# Interface mutations in a nanobody against a Streptomyces HAD family hydrolase

The target is a HAD family hydrolase from Streptomyces: MDQQPSGTPSTVTPAAVPGPAEPPPPPVVAVAAAAERAAPAGDTWDGAHIVWDWNGTLLHDIDVVLEATNASFHEIGMPPITLEHYRELYCVPIPRFYQRLLGRVPSAAEWEVMDGAFHRHYFARCERAELAADCADLLAGWTAGGGTQSVCSLAPHDRLLPWVARLGIERHFVRIDGDLGTGTREGKAAAMARHVTELPGVSAERTVVIGDAADDARAARHAGAKAVLYSGGSHSRASLEKVGVPVVDTLTEAVAVARTLVV

The starting nanobody, numbered sequentially rather than by an antibody scheme, is: QVQLVESGGGLVQAGGSLRLSCAASGYLSINAAIGWFRQAPGKEREGVAAMSWEVGITLYADSVKGRFTISRDKGKNTVYLQMDSLKPEDTATYYCAARDLFGPEYSERQWGQGTQVTVSS

The two are predicted to dock like this:
């Protein structure tokens, strides 16, 4: 059996800029140049690492997830729901989420039909999902600043690896781990700890996990790493804010926060 | 993958009781459901009872409500089916099964080998 990855974050800025107090009005020309160069130069994230989650983080699949949810509802005669309504009620574990959506405990037959419809719909259409906005540029930028990065996901590995390659971003990662499906399956926390431990030259204290769910933050803590949560997946921003780590609304903000956490 | 091993089947007279066990080796996620299916000769496999692993939400087929009880022991990674007031119609091979529900990451149900329950009249 598989675990659900997930998760979504919010916004902070990079480290503070040293600078003089309000400068005298020098020759006006010199003032503008000096002010623009006050940003913290020399900050580096050499030796820093990002571990990315897949579903709901690098992969923007929430629209397909919502469509699959609505396909489940169709099988039992329920009207479709909006993404706003989905996120308003979303919670883990997922069986409780469906109980909340329906306002009752579904019958055993209803569970079977809905779960089957969800999986058929999702897997027939999941390759339509695209990367989250600006993802390729953000991956390139992190590497350009001296960082390394990897993917740790509970998605099946034999599906994950070709997917990452098909979306054209495989080259950015020093390691991509999905669920291998062999032997005893691990939970997200154990998988994250092993993933980080096995990365050569990576310090957990200078590692940031970016994901879309509280489970990603717990996995980061278990591995001794830091976390940022991204709000582009199934969870509402309000529910993520209760976790106690930074929450961002874009991956651009997630990387900016990651840079401040690893200095 | 989780591996599932059933035990506790056997022969019992109508009105009797049996307790089936399903031991899971490996991790069961917070979204997992684990439960029991049965298949009588010449019939399709049908769901009997299921439980969400983490929170304990239970589901029963109408034909067994009030007679069967599903439960779990998280410490032993085991799910139980207490079957009371057994009827000849309950005669079947009983299978333990587990799967994460509604998850984009994992879809295949894992099955045990089955245990025979025979209810004589």
């Amino acid at each position: 059996m598989d675990q659900q990855p997930s998760g979504t974050p919010s916004t902070v800025t990079p480290a503070a800029v040293p600078g003089p107090a309000e400068p005298p009005p020098p020759p006006v020309v010199a003032v503008a140049a000096a002010a623009e160069r006050a940003a913290p130069a020399g900050d580096t994230w050499d030796g820093a690492h990002i571990v990315w989650d897949w579903n709901g983080t690098l992969l923007h699949d929430i629209d397909v997830v919502l469509e699959a949810t609505n396909a489940s509802f169709h099988e039992i005669g329920m009207p479709p729901i909006t993404l706003e309504h989905y996120r308003e009620l979303y919670c883990v574990p997922i069986p409780r989420f469906y109980q909340r959506l329906l306002g009752r405990v579904p019958s055993a037959a209803e569970w079977e039909v809905m779960d089957g419809a969800f999986h058929r719909h999702y897997f027939a259409r999941c390759e339509r999902a695209e990367l989250a906005a600006d993802c390729a540029d953000l991956l390139a930028g992190w590497t350009a600043g001296g960082g390394t990065q990897s993917v740790c996901s509970l998605a099946p590995h034999d599906r994950l690896l070709p997917w990452v390659a098909r979306l054209g971003i495989e080259r950015h990662f020093v390691r991509i781990d999905g669920d291998l499906g062999t032997g005893t399956r691990e939970g997200k926390a154990a998988a994250m700890a092993r993933h980080v431990t096995e990365l050569p030259g990576v310090s957990a204290e200078r590692t940031v996990v970016i994901g879309d769910a509280a489970d990603d933050a717990r996995a980061a803590r278990h591995a001794g790493a830091k976390a940022v949560l991204y709000s582009g997946g199934s969870h509402s921003r309000a529910s993520l804010e209760k976790v106690g780590v930074p929450v961002v609304d874009t991956l651009t903000e997630a990387v900016a926060v990651a840079r401040t956490l690893v200095v | 993958q989780v591996q599932l091993v059933e035990s506790g089947g056997g022969l019992v007279q109508a009105g009797g009781s049996l307790r089936l066990s399903c031991a899971a080796s490996g991790y069961l996620s917070i979204n997992a459901a684990i439960g029991w299916f049965r298949q009588a000769p010449g019939k399709e496999r049908e769901g009997v009872a299921a439980m969400s692993w983490e929170v304990g939400i239970t589901l029963y087929a109408d034909s067994v409500k009030g007679r069967f009880t599903i439960s779990r022991d998280k410490g032993k990674n085991t799910v139980y089916l207490q079957m009371d007031s057994l009827k000849p119609e309950d005669t079947a091979t009983y299978y333990c099964a587990a799967r994460d529900l509604f998850g984009p990451e994992y879809s295949e149900r894992q099955w045990g080998q089955g245990t025979q329950v025979t209810v004589s009249s």

All structures and outcomes described here are computed predictions, and none rests on a measurement.

## CDR1, CDR2 and the charged residues of CDR3

The first mutant combines N31Y in CDR1 with R109L in CDR3 and is predicted to bind more weakly than the starting design. Binder N31 originally touches target Q4 and I94 and hydrogen-bonds to the I94 backbone, while binder R109 forms a salt bridge with target E112. Losing either polar interaction could matter, but the mutant cannot be placed reliably on the target.

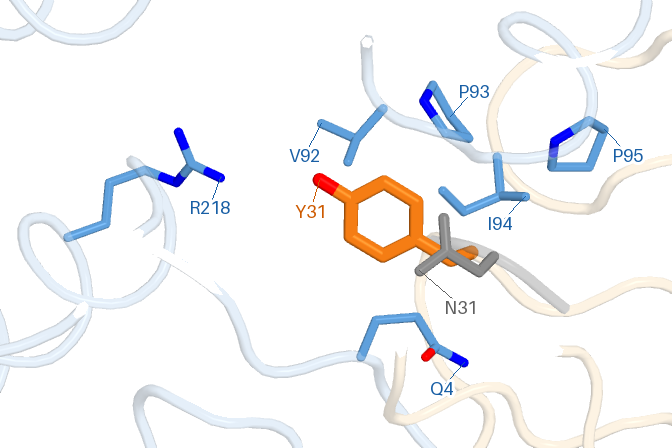
N31Y is laid onto the earlier pose, with the old side chain gray, the new one orange and target residues, including Q4 and I94, blue. Only one of the repeated predictions is pictured each time, with dashes for its possible hydrogen bonds; the text counts only contacts that most of the models share.

Pairing N31H with the CDR3 mutation R99M makes the starting design far less likely to bind, by the model. Methionine cannot reproduce the salt bridge from binder R99 to target D115, and histidine may fit poorly beside target I94. No dependable pose emerges, and the two effects cannot be separated.

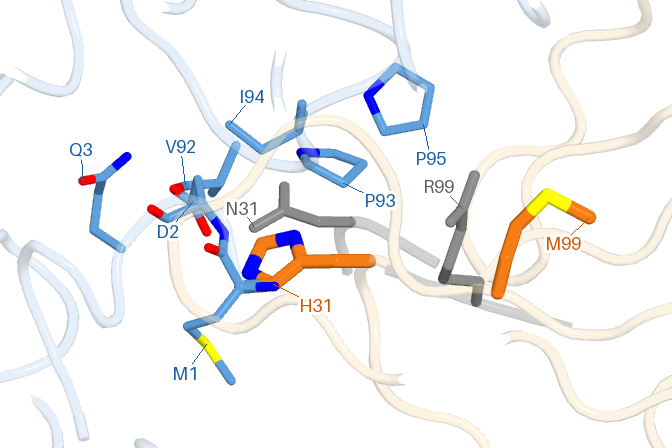
The N31H, R99M mutant is shown with target residues including V92, P93, I94 and P95.

D100Y, alone in CDR3, greatly underperforms the starting design in silico. Binder D100 pairs with the positive charge of target R185, whereas tyrosine is neutral and much larger. Its placement is uncertain, so lost charge and added bulk are both plausible causes.

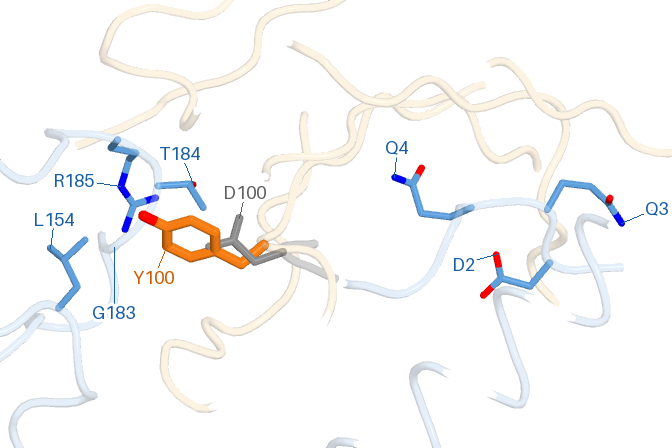
D100Y is shown with target residues including L154, T184 and R185.

Combining D100T with L59I in CDR2 is predicted to destabilize the complex. Threonine also removes the charge facing target R185, while isoleucine reshapes a side chain that lies against target A108 and W111. The pose is again unresolved, but both mutations at binder position 100 are consistent with a need for the salt bridge.

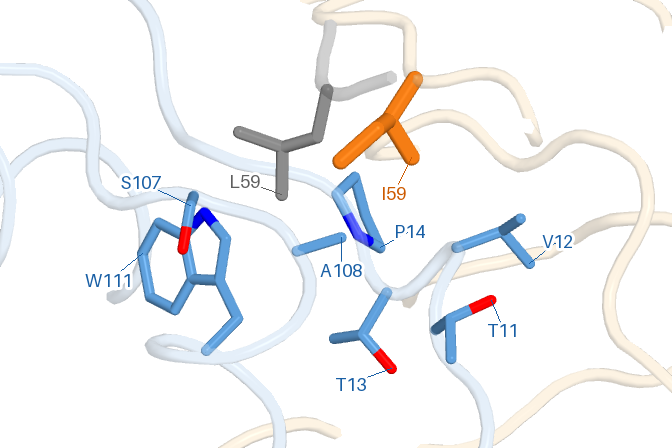
L59I is shown with target residues including S107, A108 and W111.

## The surface around target P95 and W111

With S52L in CDR2, the nanobody is predicted to bind more tightly, and this mutant becomes the running best. Serine touches target P95, whereas leucine reaches both P95 and W111, probably covering these nonpolar rings more fully. The pose also adjusts: binder R99 gains a salt bridge to target E112, and binder L59 leaves target W111.

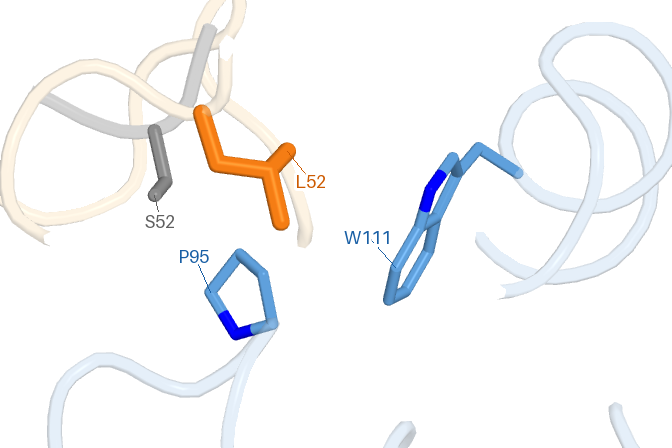
S52L is shown with target P95 and W111.

L101I in CDR3 is predicted to bind far more weakly than this running best. Leucine contacts target P95, W111 and D115; isoleucine loses W111 as the nanobody shifts. Branching closer to the backbone may suit this site poorly, even though the two side chains are equal in size.

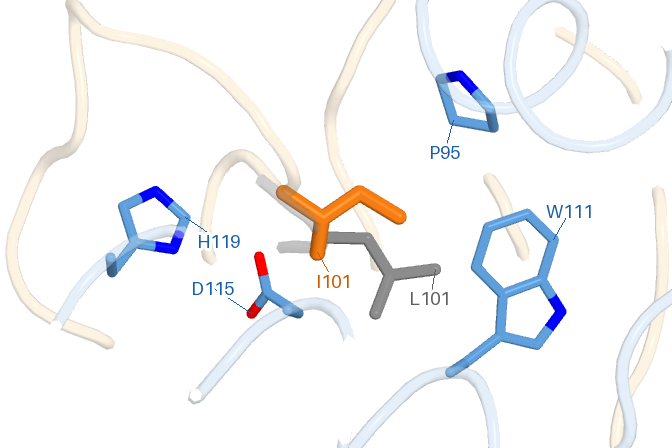
L101I is shown with target P95, W111, D115 and H119.

## The loops facing target P93 and H119

Together, V55I in CDR2 and E105R in CDR3 are predicted to stabilize the complex, and both are carried forward. Binder I55 keeps valine's contacts with target P93 and R96. In the S52L pose, binder E105 has a backbone hydrogen bond to target H119 and a salt bridge to R159. Arginine instead meets target P156 and pairs with D158, although it lies near the like charge of R159. The contacts change more at position 105, but neither mutation can be credited alone.

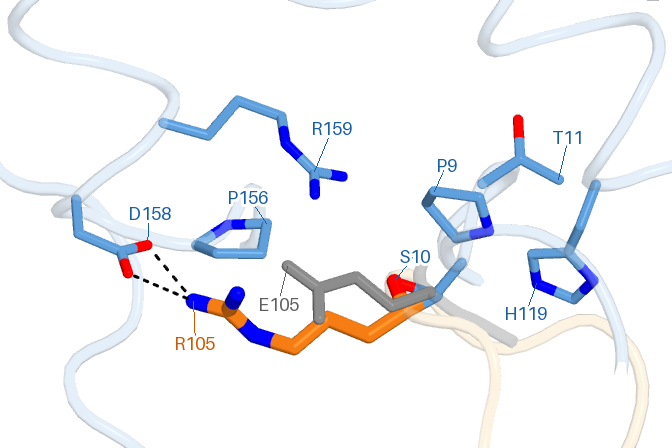
E105R is shown with target residues including H119, P156, D158 and R159.

A mutant carrying I55Y in CDR2 and G103I in CDR3 is far less likely to bind than the running best, by the model. Tyrosine still meets target P93 and R96, and isoleucine keeps glycine's backbone hydrogen bond to target H119 while adding contact with I94. Elsewhere, however, binder L52, E54 and I57 part from target W111, P93 and V105, respectively. Extra bulk at either position may displace CDR2.

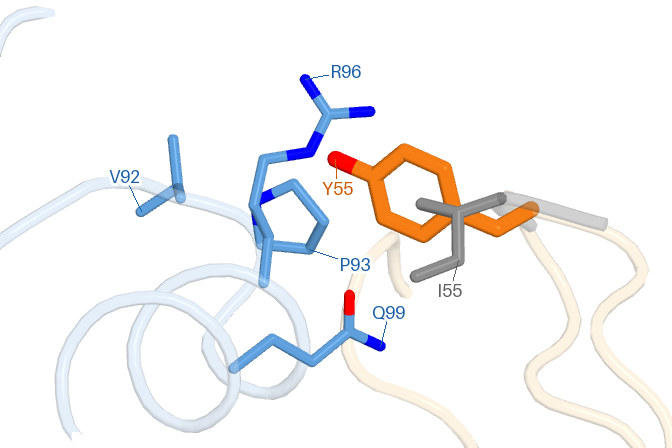
I55Y is shown with target V92, P93, R96 and Q99.

Y106V in CDR3 leaves predicted binding about the same, and the running best stands. Tyrosine lies along target D115, G116 and H119, whereas valine reaches only H119. The ring's broader coverage therefore seems dispensable in this pose.

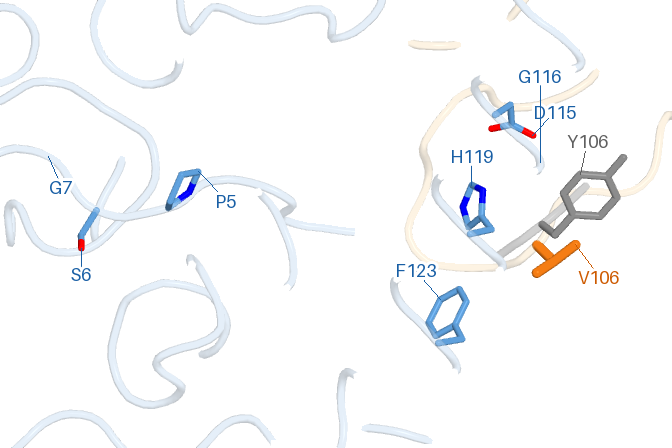
Y106V is shown with target residues including D115, G116 and H119.

The CDR1 mutation I30F underperforms the running best in silico. Isoleucine touches target P93, and phenylalanine extends to V92 as well in a shifted pose. These contacts do not explain the decline.

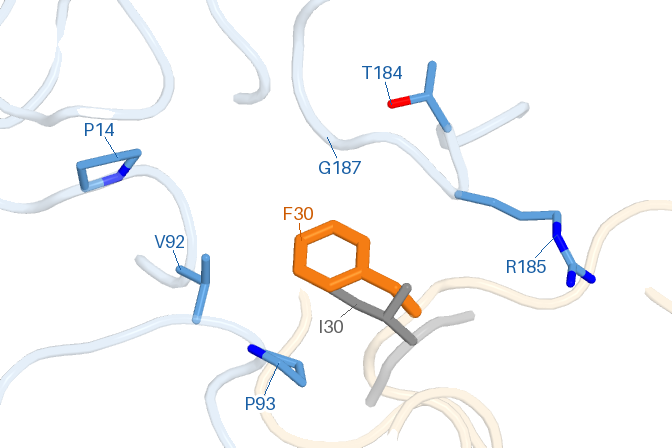
I30F is shown with target residues including V92, P93 and R185.

## CDR3 and the helix bearing target F118

When F102I and Y106M are combined in CDR3, the nanobody is about as likely to bind, by the model, and neither is kept. Binder F102 sits among target I94, Y98, W111, M114, D115 and F118. Isoleucine gives up W111 and M114 but retains the rest, including the backbone hydrogen bond to D115. Binder M106, like valine before it, touches only target H119. A smaller hydrophobic residue may thus suffice at position 102.

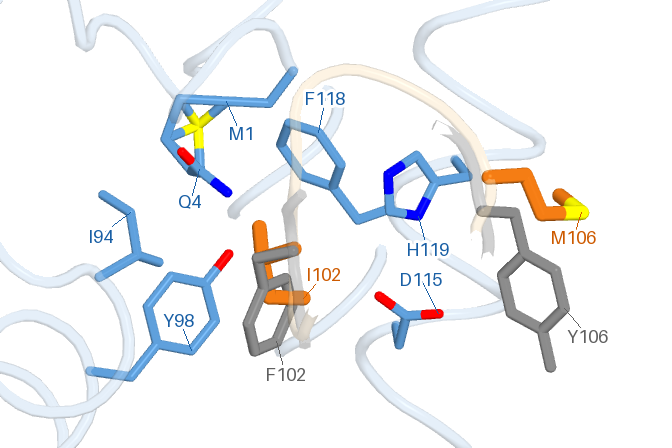
F102I and Y106M are shown with target residues including I94, Y98, D115, F118 and H119.

P104T in CDR3 outperforms the running best in silico and replaces it. Proline rests against target P156, whereas threonine meets target Q3, F118 and Y122. In the new pose, binder Q1 gains a backbone hydrogen bond to target D179, and binder Y27 bonds backbone to backbone with target R185 and touches E186. Binder G103 loses its bond to target H119. Removing proline's backbone constraint may allow this rearrangement, with threonine's compact shape suiting the new site.

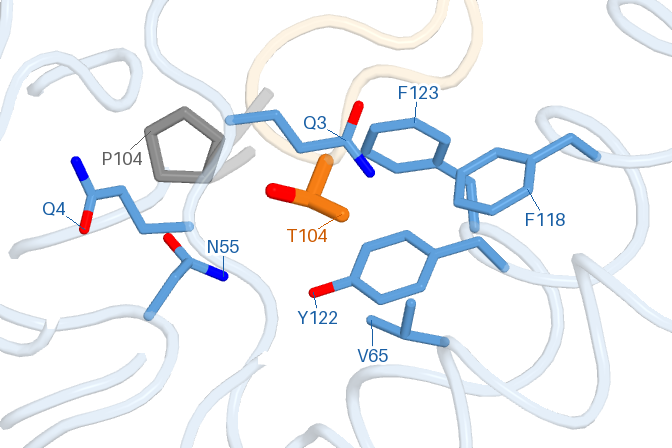
P104T is shown with the old binder laid onto the new pose, among target residues including Q3, F118 and Y122.

The CDR3 pair G103S and E108D makes little difference to predicted binding and is not carried forward. Glycine only grazes target F118, H119 and F123, while serine restores the backbone hydrogen bond to H119. Losses elsewhere, including the bond from binder Q1 to target D179, may offset this gain. Neither acidic residue at binder position 108 engages the target consistently.

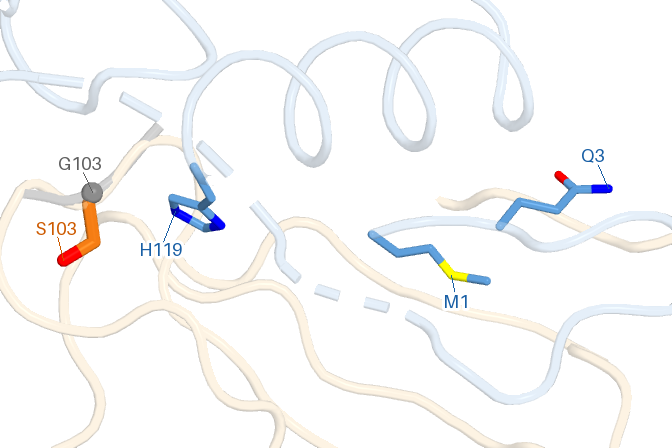
G103S is shown with target M1, Q3 and H119.

T104P and R105E, which return CDR3 to its starting sequence, are predicted to destabilize the complex. In the running best, binder R105 now lies against target L154 and A155 and hydrogen-bonds to the D2 backbone. Glutamate turns to target H119 and R159, and proline returns to P156. The hydrogen bonds gained by binder Q1 and Y27 disappear, suggesting that the salt bridge to R159 cannot make up for the lost arrangement.

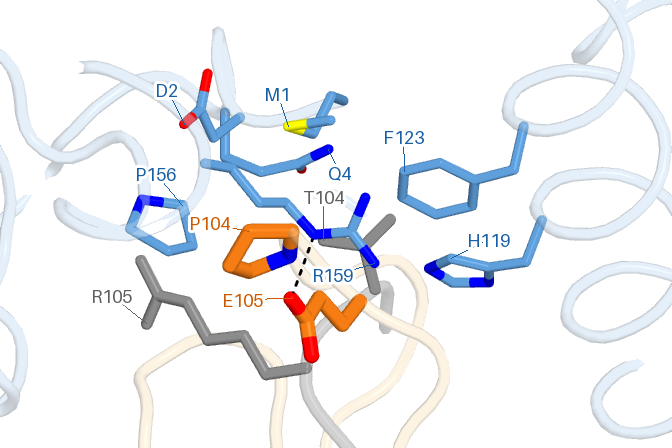
R105E and T104P are shown with the old binder laid onto the new pose, among target residues including D2, H119, P156 and R159.

With T104E and R105K at the same positions, the nanobody is predicted to bind more weakly than the running best. Glutamate trades threonine's contacts for target P156, lysine merely brushes target H119 and F123, and binder Q1 and Y27 again lose their hydrogen bonds. Avoiding proline at 104 and keeping a positive charge at 105 thus appear insufficient, although either mutation could be responsible.

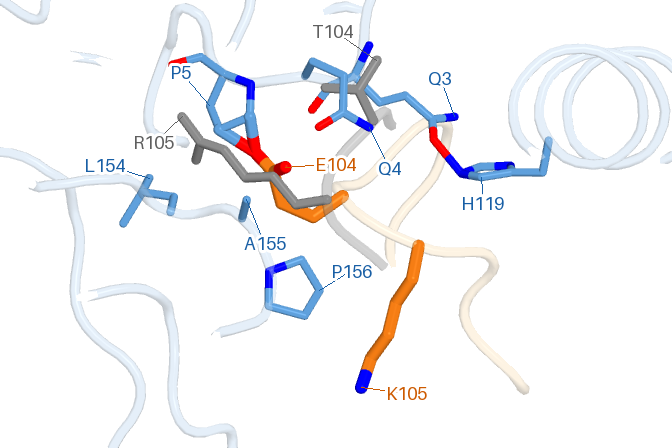
T104E and R105K are shown with target residues including Q3, H119, L154, A155 and P156.

## The interface as a whole

The overall best design carries S52L, V55I, P104T and E105R. It has a confidently modelled interface and is predicted to bind far more tightly than the starting nanobody.

Its sequence is: QVQLVESGGGLVQAGGSLRLSCAASGYLSINAAIGWFRQAPGKEREGVAAMLWEIGITLYADSVKGRFTISRDKGKNTVYLQMDSLKPEDTATYYCAARDLFGTRYSERQWGQGTQVTVSS

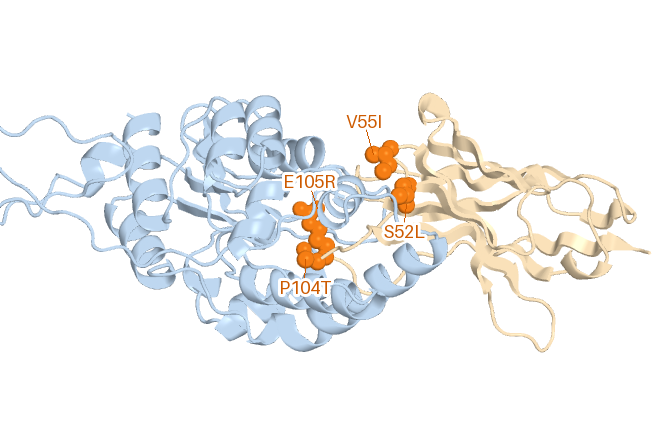
The whole final complex is shown with the target pale blue, the binder pale orange and the side chains that differ from the start as orange spheres.

The predictions favor a hydrophobic center over target I94, P95, W111 and F118, supplied by leucines at binder positions 52 and 101 and by phenylalanine, or possibly isoleucine, at 102. Beside it, aliphatic residues at binder positions 30 and 55 cover target P93.

Around this center they favor specific polar partners: binder D100 for target R185 and, on evidence from paired mutations only, binder R99 for target D115 and binder N31 for the target I94 backbone. Binder T104, facing target F118 and Y122, and R105, beside target L154 and A155, make the best modelled pairing tried at those positions, accompanied by backbone hydrogen bonds from binder Q1 and Y27. Binder positions 106 and 108 appear more permissive.

The predictions argue against removing the CDR3 salt bridges, placing isoleucine at binder position 101 or phenylalanine at 30, and adding bulk at 55 and 103 together. On this surface, they favor side chains that fit their own site while leaving the neighboring loops in contact with the target.